The target was a head-tail adaptor protein from Nitrobacteraceae, and the sequence used may represent just one of its domains.

Target sequence: MIDPGRLNTRLTLETPVESGDGQGGVVRSFAPQNVVWAQLAPRAAREGVTADADGAVLRITITLRGGVALTRAHRLVDGARIYRIIAWRERDHGALIEIDAELHQSPSS

The starting design was an 82-residue minibinder: SLYNMGVKPDIKALKLQLENAIKEGDYKMLLEMMHDTVKLHPKGTKELKKVLKYGLKEYKKHAKASPEDLKKIKEIEKVINQ

Backbone model:
Amino acid sequence: MIDPGRLNTRLTLETPVESGDGQGGVVRSFAPQNVVWAQLAPRAAREGVTADADGAVLRITITLRGGVALTRAHRLVDGARIYRIIAWRERDHGALIEIDAELHQSPSS
Amino acid sequence: SLYNMGVKPDIKALKLQLENAIKEGDYKMLLEMMHDTVKLHPKGTKELKKVLKYGLKEYKKHAKASPEDLKKIKEIEKVINQ
């Protein structure tokens, strides 16, 4: 029932990692875990919700095939585009995962 | 501290993605997924190698590789054969 041509965007699923900073503290960063293929769509618009022209937050629905183990600590990335995971739900009896995400872009990219 | 052991791929998720590509006959995507995986995880675990062997066997059974695809196959085999 899934249209495979609609899952055509390559994203990297990243998980948080910690490493030492050489001075007794830690640096928190992300490391790639898997590549997933997804459909990205703007969330259904409510009045007044649009992409922010100065690079703030855009709400996007990301759809994956089921079987991906997500946590609130994961993120999805495509180069400078960082998708923060807000929530997710199973759809189509577990065949799909629909993710509510926010798009954040790196400054200067 | 150096207790960050690196991140392992989710093998179950990878296997499902490869199986779906095979089921749909999308051998270009099958190859791309395997190649992406070895670029992220060049130091393959036993479990990763097993899944990649399966995927590459299915790819070779059904697809004709371009010269660019042959390069990707070689990179995948390098991880499998470590």
């Amino acid at each position: 029932m899934i249209d495979p041509g609609r899952l055509n965007t390559r994203l990297t699923l990243e998980t948080p990692v910690e490493s030492g900073d050489g001075q007794g503290g830690v640096v928190r960063s992300f490391a790639p875990q898997n590549v997933v293929w997804a459909q990205l769509a703007p969330r259904a618009a409510r009045e007044g919700v649009t992409a922010d022209a100065d690079g703030a937050v855009l709400r996007i629905t990301i759809t994956l095939r089921g079987g991906v183990a997500l946590t609130r600590a994961h993120r999805l990335v495509d180069g400078a585009r960082i998708y923060r995971i807000i929530a997710w739900r199973e759809r189509d009896h577990g065949a799909l995962i629909e993710i509510d995400a926010e798009l954040h872009q790196s400054p200067s990219s | 501290s150096l207790y960050n052991m690196g991140v392992k791929p989710d093998i179950k998720a990878l296997k499902l993605q490869l199986e779906n590509a095979i089921k749909e006959g999308d051998y270009k995507m099958l190859l791309e997924m395997m190649h992406d995986t070895v670029k992220l995880h060049p130091k393959g675990t036993k479990e990763l190698k097993k899944v990649l062997k399966y995927g590459l066997k299915e790819y070779k059974k059904h697809a004709k590789a371009s010269p660019e695809d042959l390069k990707k196959i070689k990179e995948i085999e390098k991880v499998i054969n470590q």

The site lay mostly on the target's strands, including the stretch from Ala31 to Trp37 along with Arg10, Thr15 and Arg65. It also took in Pro4 in a helix and the loop from Gly67 to Ala69. However plausible, all structures and binding effects described here were computed, not measured. Each variant was made from the best design so far, called the baseline, and compared with it.

## Variant 1: p.Met33Lys

Met33, in the binder's second helix, rested against target Trp37. Replacing it with lysine reduced predicted binding. Lys33 still reached the tryptophan, but binder Ala13 and Glu24 lost their packing against target Val68 and Pro4, respectively. A charged tip probably suited this aromatic surface less well than methionine's nonpolar one.

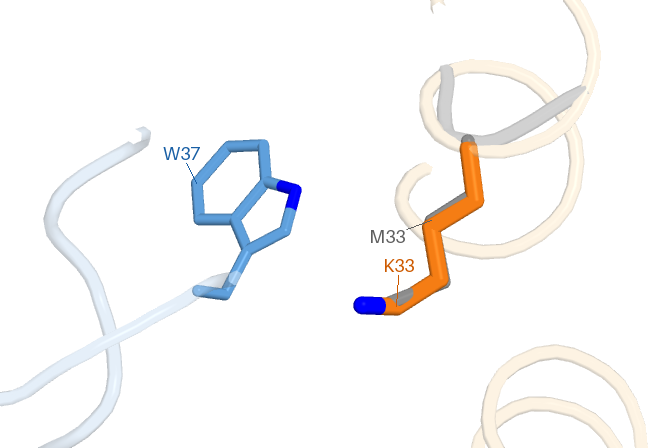
The p.Met33Lys substitution beside target Trp37, with the old side chain in gray, the new one in orange and the target in blue. Here and below, any dashes link polar atoms that lie close in one sampled model; only those that persist from model to model count as bonds in the text.

## Variant 2: p.Asp36Leu

Further along that helix, Asp36 touched target Arg10 and Val35 and formed a salt bridge with the arginine. With leucine there, predicted binding was essentially unchanged, and the baseline kept aspartate. Leu36 touched both residues without the salt bridge, suggesting that the charge was dispensable or that nonpolar packing made up for it.

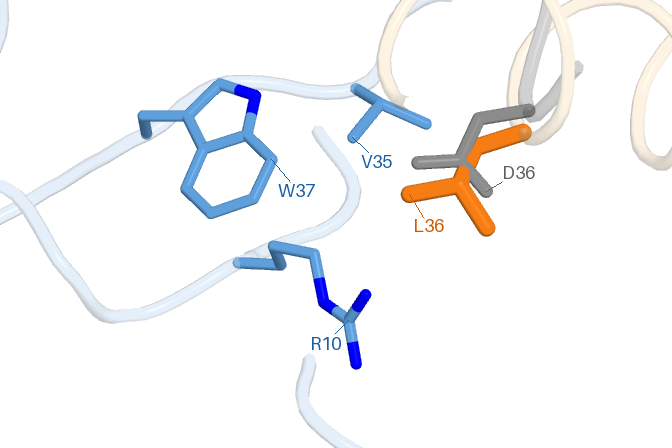
Binder p.Asp36Leu with target Arg10, Val35 and Trp37.

## Variant 3: p.Lys8Glu

This substitution reversed the charge of Lys8, a binder loop residue that only grazed target Gln33. Predicted binding stayed about the same, and the change was not kept. Glutamate made equally marginal contact, so charge here probably mattered little to the interface.

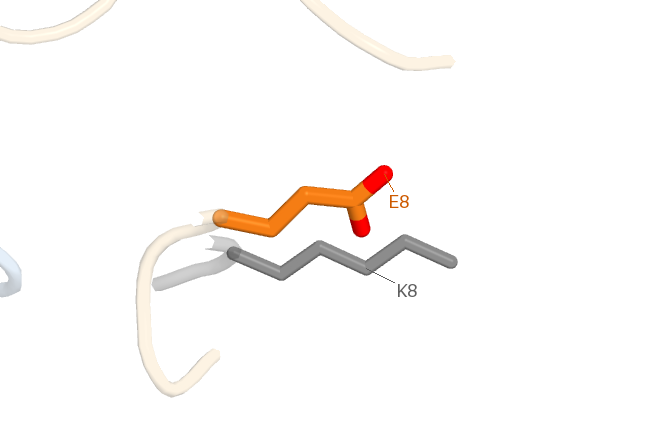
Binder p.Lys8Glu, with no target residue near enough to be drawn.

## Variant 4: p.Gln17Arg

Gln17, in the binder's first helix, formed a hydrogen bond to the backbone of target Val35. Arginine greatly reduced predicted binding. The variant could not be placed reliably on the target, leaving its contacts unknown. A longer, charged side chain may have been hard to accommodate so close to the target's backbone.

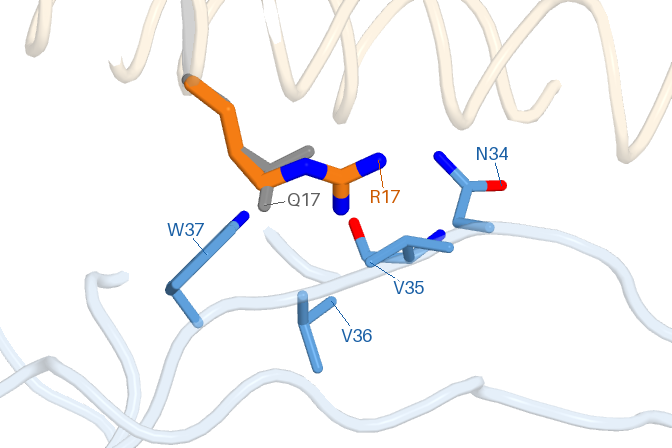
The p.Gln17Arg variant laid onto the baseline's pose, beside target Asn34, Val35, Val36 and Trp37.

## Variant 5: p.His41Trp

In the loop after the binder's second helix, His41 lay against target Gln33 and hydrogen-bonded to its backbone. Tryptophan left predicted binding roughly unchanged and was not adopted. It preserved both interactions, while binder Leu2 and Met5 gained contacts with target Pro32 and Val17, respectively. The position apparently tolerated a larger ring, but the added contacts brought no clear benefit.

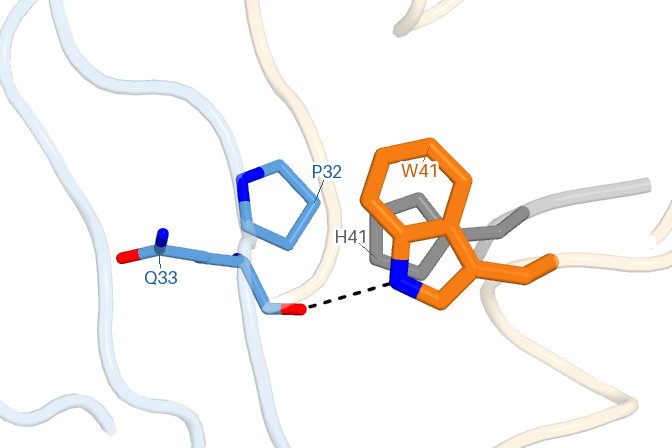
Binder p.His41Trp next to target Pro32 and Gln33.

## Variant 6: p.Leu40Ile

Leu40, in the binder's second helix, sat against target Pro32 and Asn34. Predicted binding improved when it became isoleucine, and this variant became the baseline. Ile40 had the same partners, so the contacts alone did not explain the gain. Isoleucine branches closer to the backbone, a shape that may have fitted the strand more snugly.

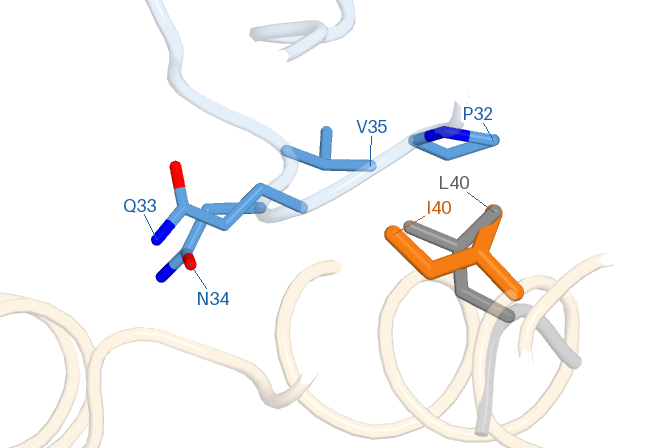
Binder p.Leu40Ile alongside target Pro32, Gln33, Asn34 and Val35.

## Variant 7: p.Gln17Asn

In the model of the new baseline, binder Gln17 only brushed target Val35, Val36 and Trp37. Shortening it to asparagine reduced predicted binding. Asn17 lightly touched target Val35 and Arg65, and binder Tyr3 gained a contact with target Ser19. Together with the arginine result, this suggested that glutamine offered a suitable reach for a neutral polar group.

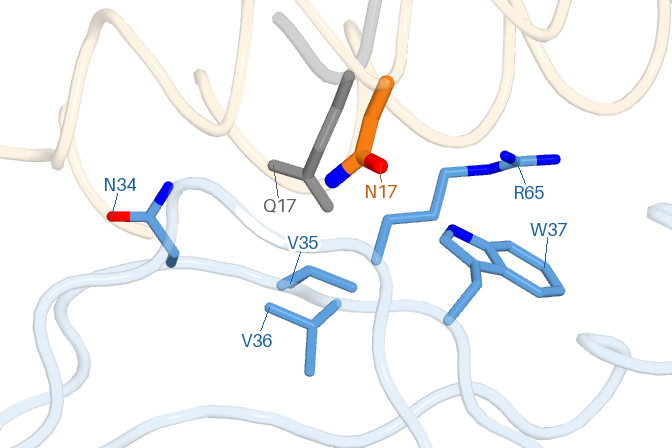
Binder p.Gln17Asn with target Asn34 through Trp37 and Arg65.

## Variant 8: p.Glu24Asp

Glu24, in the binder's first helix, contacted target Pro4 and formed a salt bridge with target Arg65. Aspartate made no appreciable difference to predicted binding, so glutamate stayed. Both interactions survived, although binder Ala13 lost contact with target Val68. Either acid seemed long enough to pair with the flexible arginine.

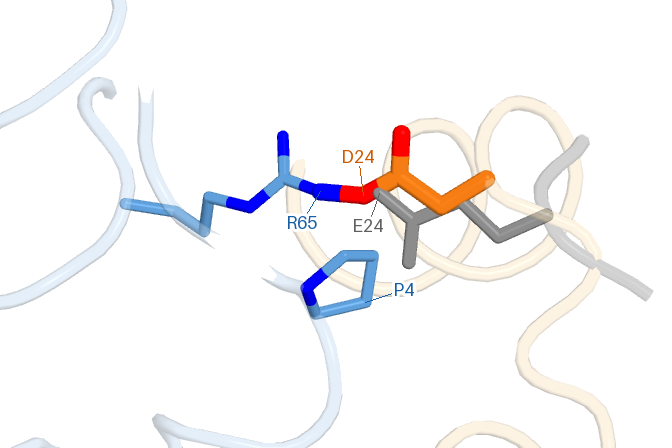
Binder p.Glu24Asp near target Pro4 and Arg65.

## Variant 9: p.Met29Pro

Met29, in the binder's second helix, leaned on target Trp37. Predicted binding was reduced with proline in its place. Pro29 still met the tryptophan, but binder Ile40 lost contact with target Asn34. Proline is short and restricts the backbone, so it may have covered the ring less well or shifted the helix.

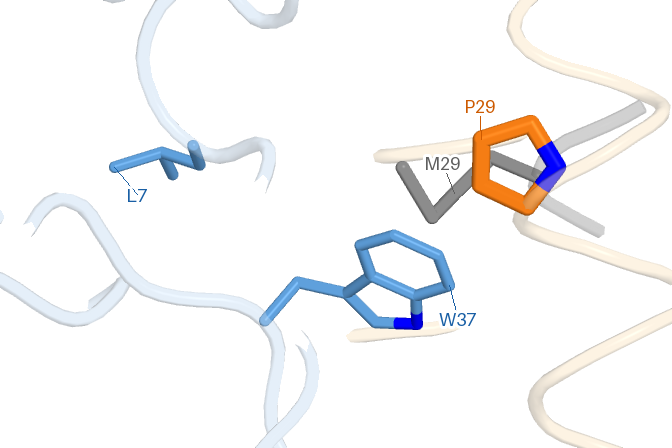
Binder p.Met29Pro beside target Leu7 and Trp37.

## Variant 10: p.Leu14Tyr

Leu14, in the binder's first helix, made only glancing contact with target Asn34. Exchanging it for tyrosine sharply reduced predicted binding. The contact stayed slight, while binder Glu32 gained packing against target Trp37 and binder His41 lost its packing against target Gln33. These shifts did not readily explain so large an effect. Perhaps the bulky ring disturbed the arrangement of the binder's own helices.

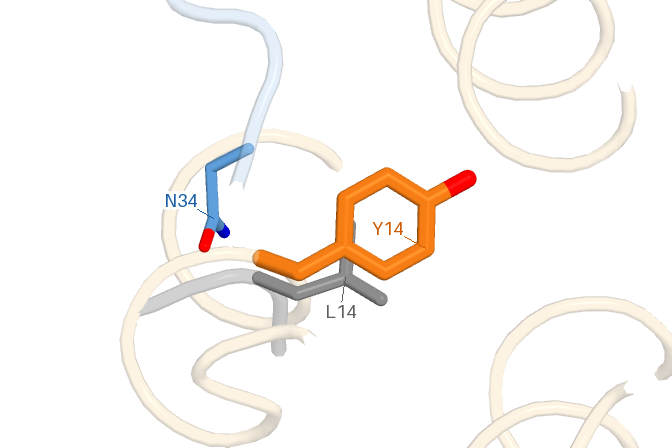
Binder p.Leu14Tyr next to target Asn34.

## Variant 11: p.Asp10Arg

Asp10, in the loop before the binder's first helix, made a backbone hydrogen bond to target Asn34. With arginine substituted, predicted binding was greatly reduced. No dependable bound arrangement emerged. Although arginine has the same backbone atoms, its size and opposite charge may have upset the loop's position against the target.

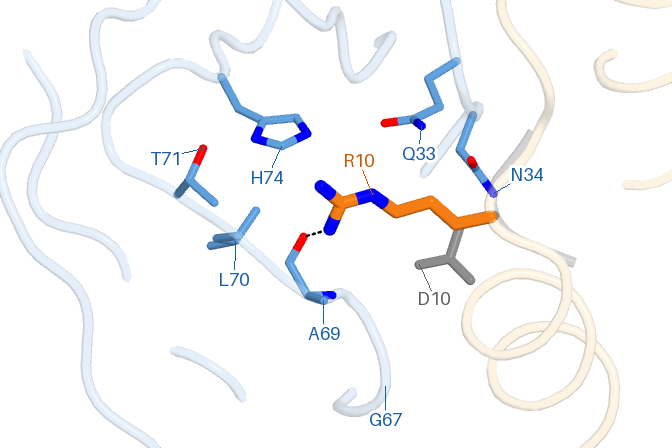
Binder p.Asp10Arg among target residues including Gln33, Asn34, Gly67 and Ala69.

## Variant 12: p.Leu14Arg

Binder Leu14, which scarcely reached target Asn34, was next changed to arginine. A large reduction in predicted binding followed, and the binder's placement was too uncertain to assign contacts. Tyrosine and arginine are both larger and more polar than leucine, so both results were consistent with a structural need for a compact hydrophobic residue.

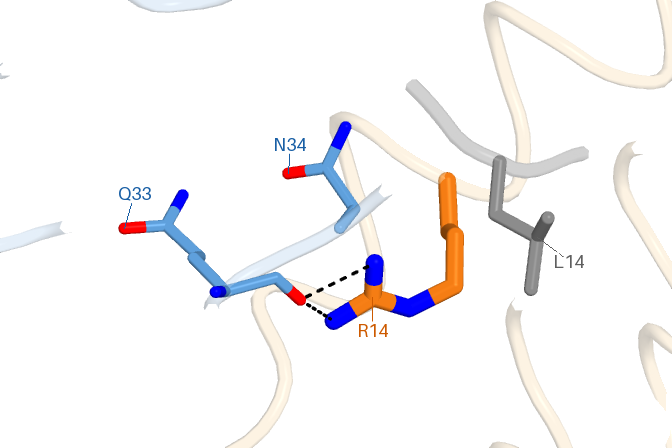
Binder p.Leu14Arg with target Gln33 and Asn34.

## Variant 13: p.Asp10Leu

Here leucine replaced binder Asp10, the backbone hydrogen-bonding partner of target Asn34. Predicted binding was strongly reduced, and the modelled complex was unreliable. Leucine is uncharged and much nearer to aspartate in size than arginine is, which suggested that losing aspartate was itself the problem.

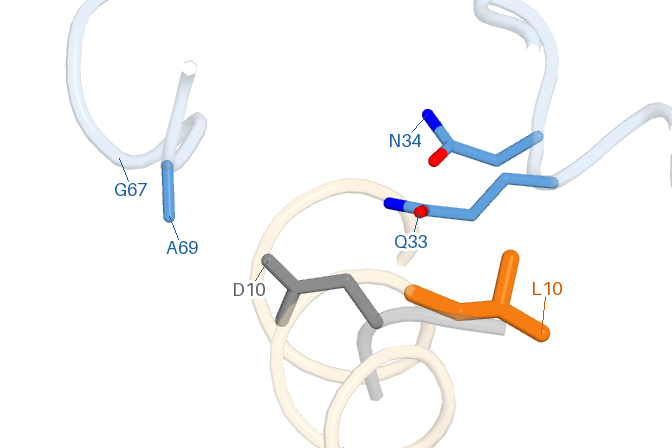
Binder p.Asp10Leu near target Gln33, Asn34, Gly67 and Ala69.

## Variant 14: p.Asp36Gln

Binder Asp36 still lay against target Val35 and Arg10, with a salt bridge to the latter. Glutamine improved predicted binding and joined Ile40 in the baseline. Gln36 kept both packing partners and also reached target Trp37. Its salt bridge was gone, but binder Glu32 now formed one with target Arg10. Binder Ile40 also gained target Val35, while binder Ala13 lost target Val68.

Leucine had removed the same charge without benefit, albeit on the earlier baseline. The gain therefore more likely came from glutamine's longer, polar side chain and the accompanying rearrangement than from neutrality alone.

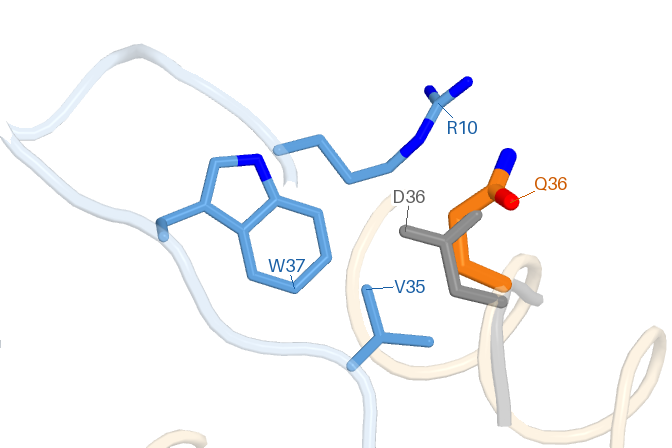
Binder p.Asp36Gln with target Arg10, Val35 and Trp37.

## Variant 15: p.Met29Gln

Binder Met29, resting on target Trp37, was replaced by the similarly sized glutamine. This reduced predicted binding. Gln29 retained the contact and binder Glu32 also met the ring, but binder Gln36 and Ile40 lost target Trp37 and Val35, respectively. Taken with the proline result, this implied a preference for a side chain both flexible and nonpolar.

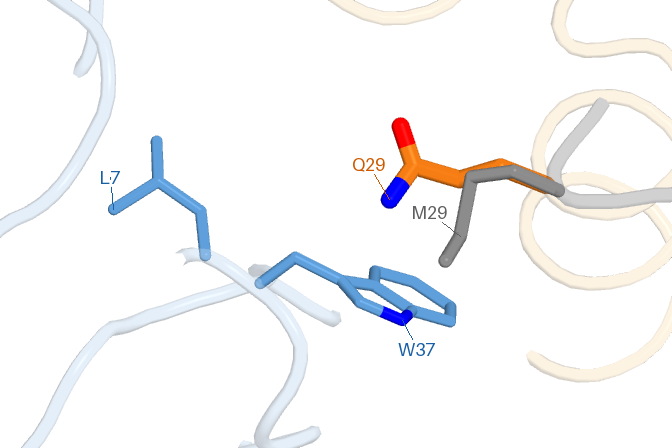
Binder p.Met29Gln beside target Leu7 and Trp37.

## Variant 16: p.Asp10Glu

This substitution lengthened binder Asp10, whose backbone bonded to target Asn34, by one methylene group. Predicted binding was greatly reduced, and no trustworthy placement was found. Negative charge alone was evidently insufficient, and the exact position of the carboxylate probably mattered.

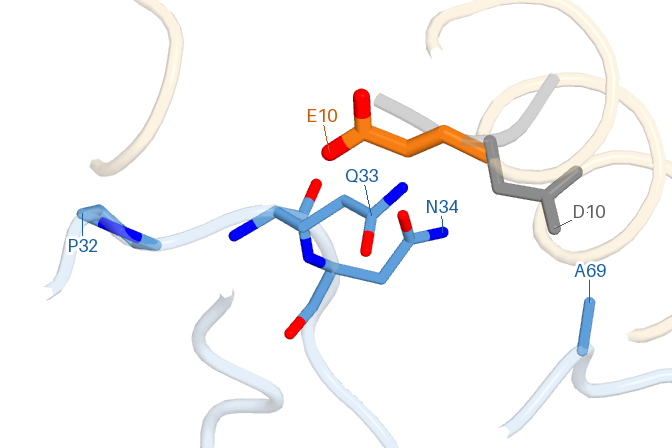
The p.Asp10Glu variant overlaid on the baseline's pose, with target Pro32, Gln33, Asn34 and Ala69.

## Variant 17: p.Asp10Ser

Serine put a small, polar side chain in place of binder Asp10, at the backbone link to target Asn34. It too reduced predicted binding by a wide margin, leaving the bound geometry unresolved. Aspartate often stabilizes turns and helix starts by bonding to nearby backbone amides. Such a role, if it required both short reach and negative charge, would fit all four replacements, but the contacts did not establish it.

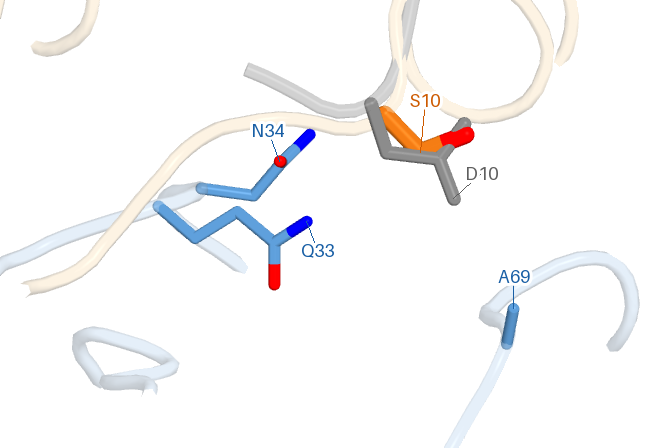
The p.Asp10Ser variant laid onto the baseline's pose, near target Gln33, Asn34 and Ala69.

## The resulting design

The best design was variant 14, carrying p.Leu40Ile and p.Asp36Gln. Its predicted binding was greatly improved over the start, and its interface was modelled with confidence.

Final sequence: SLYNMGVKPDIKALKLQLENAIKEGDYKMLLEMMHQTVKIHPKGTKELKKVLKYGLKEYKKHAKASPEDLKKIKEIEKVINQ

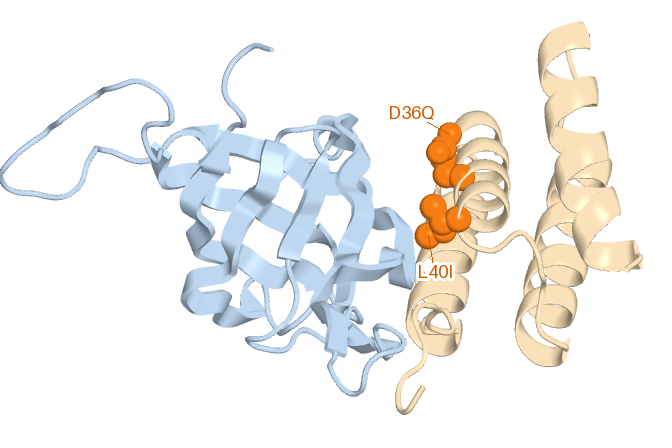
The whole final complex, with the target in pale blue, the binder in pale orange and the side chains from p.Leu40Ile and p.Asp36Gln as orange spheres.

## What the predictions favored

Along the binder's second helix, the predictions favored close packing against the target's strand. That meant flexible, nonpolar methionines at 29 and 33 against target Trp37, glutamine at 36 across target Arg10, Val35 and Trp37, and isoleucine at 40 against target Pro32, Asn34 and Val35. Binder Val7 and Asn20 added packing but were never varied.

Hydrogen bonds tied binder Asp10, Gln17 and His41 to target Asn34, Val35 and Gln33, respectively. Aspartate was strongly preferred at 10 and glutamine was preferred at 17, whereas 41 accepted either histidine or tryptophan. Binder acids at 24 and 32 paired with target Arg65 and Arg10, with either acid length tolerated at 24.

The changes to avoid in the binder, according to the predictions, were replacing Asp10, shortening Gln17 or making it arginine, and putting proline or glutamine at 29 or lysine at 33. Larger, more polar residues at 14 were also strongly disfavored, even though Leu14 hardly met the target.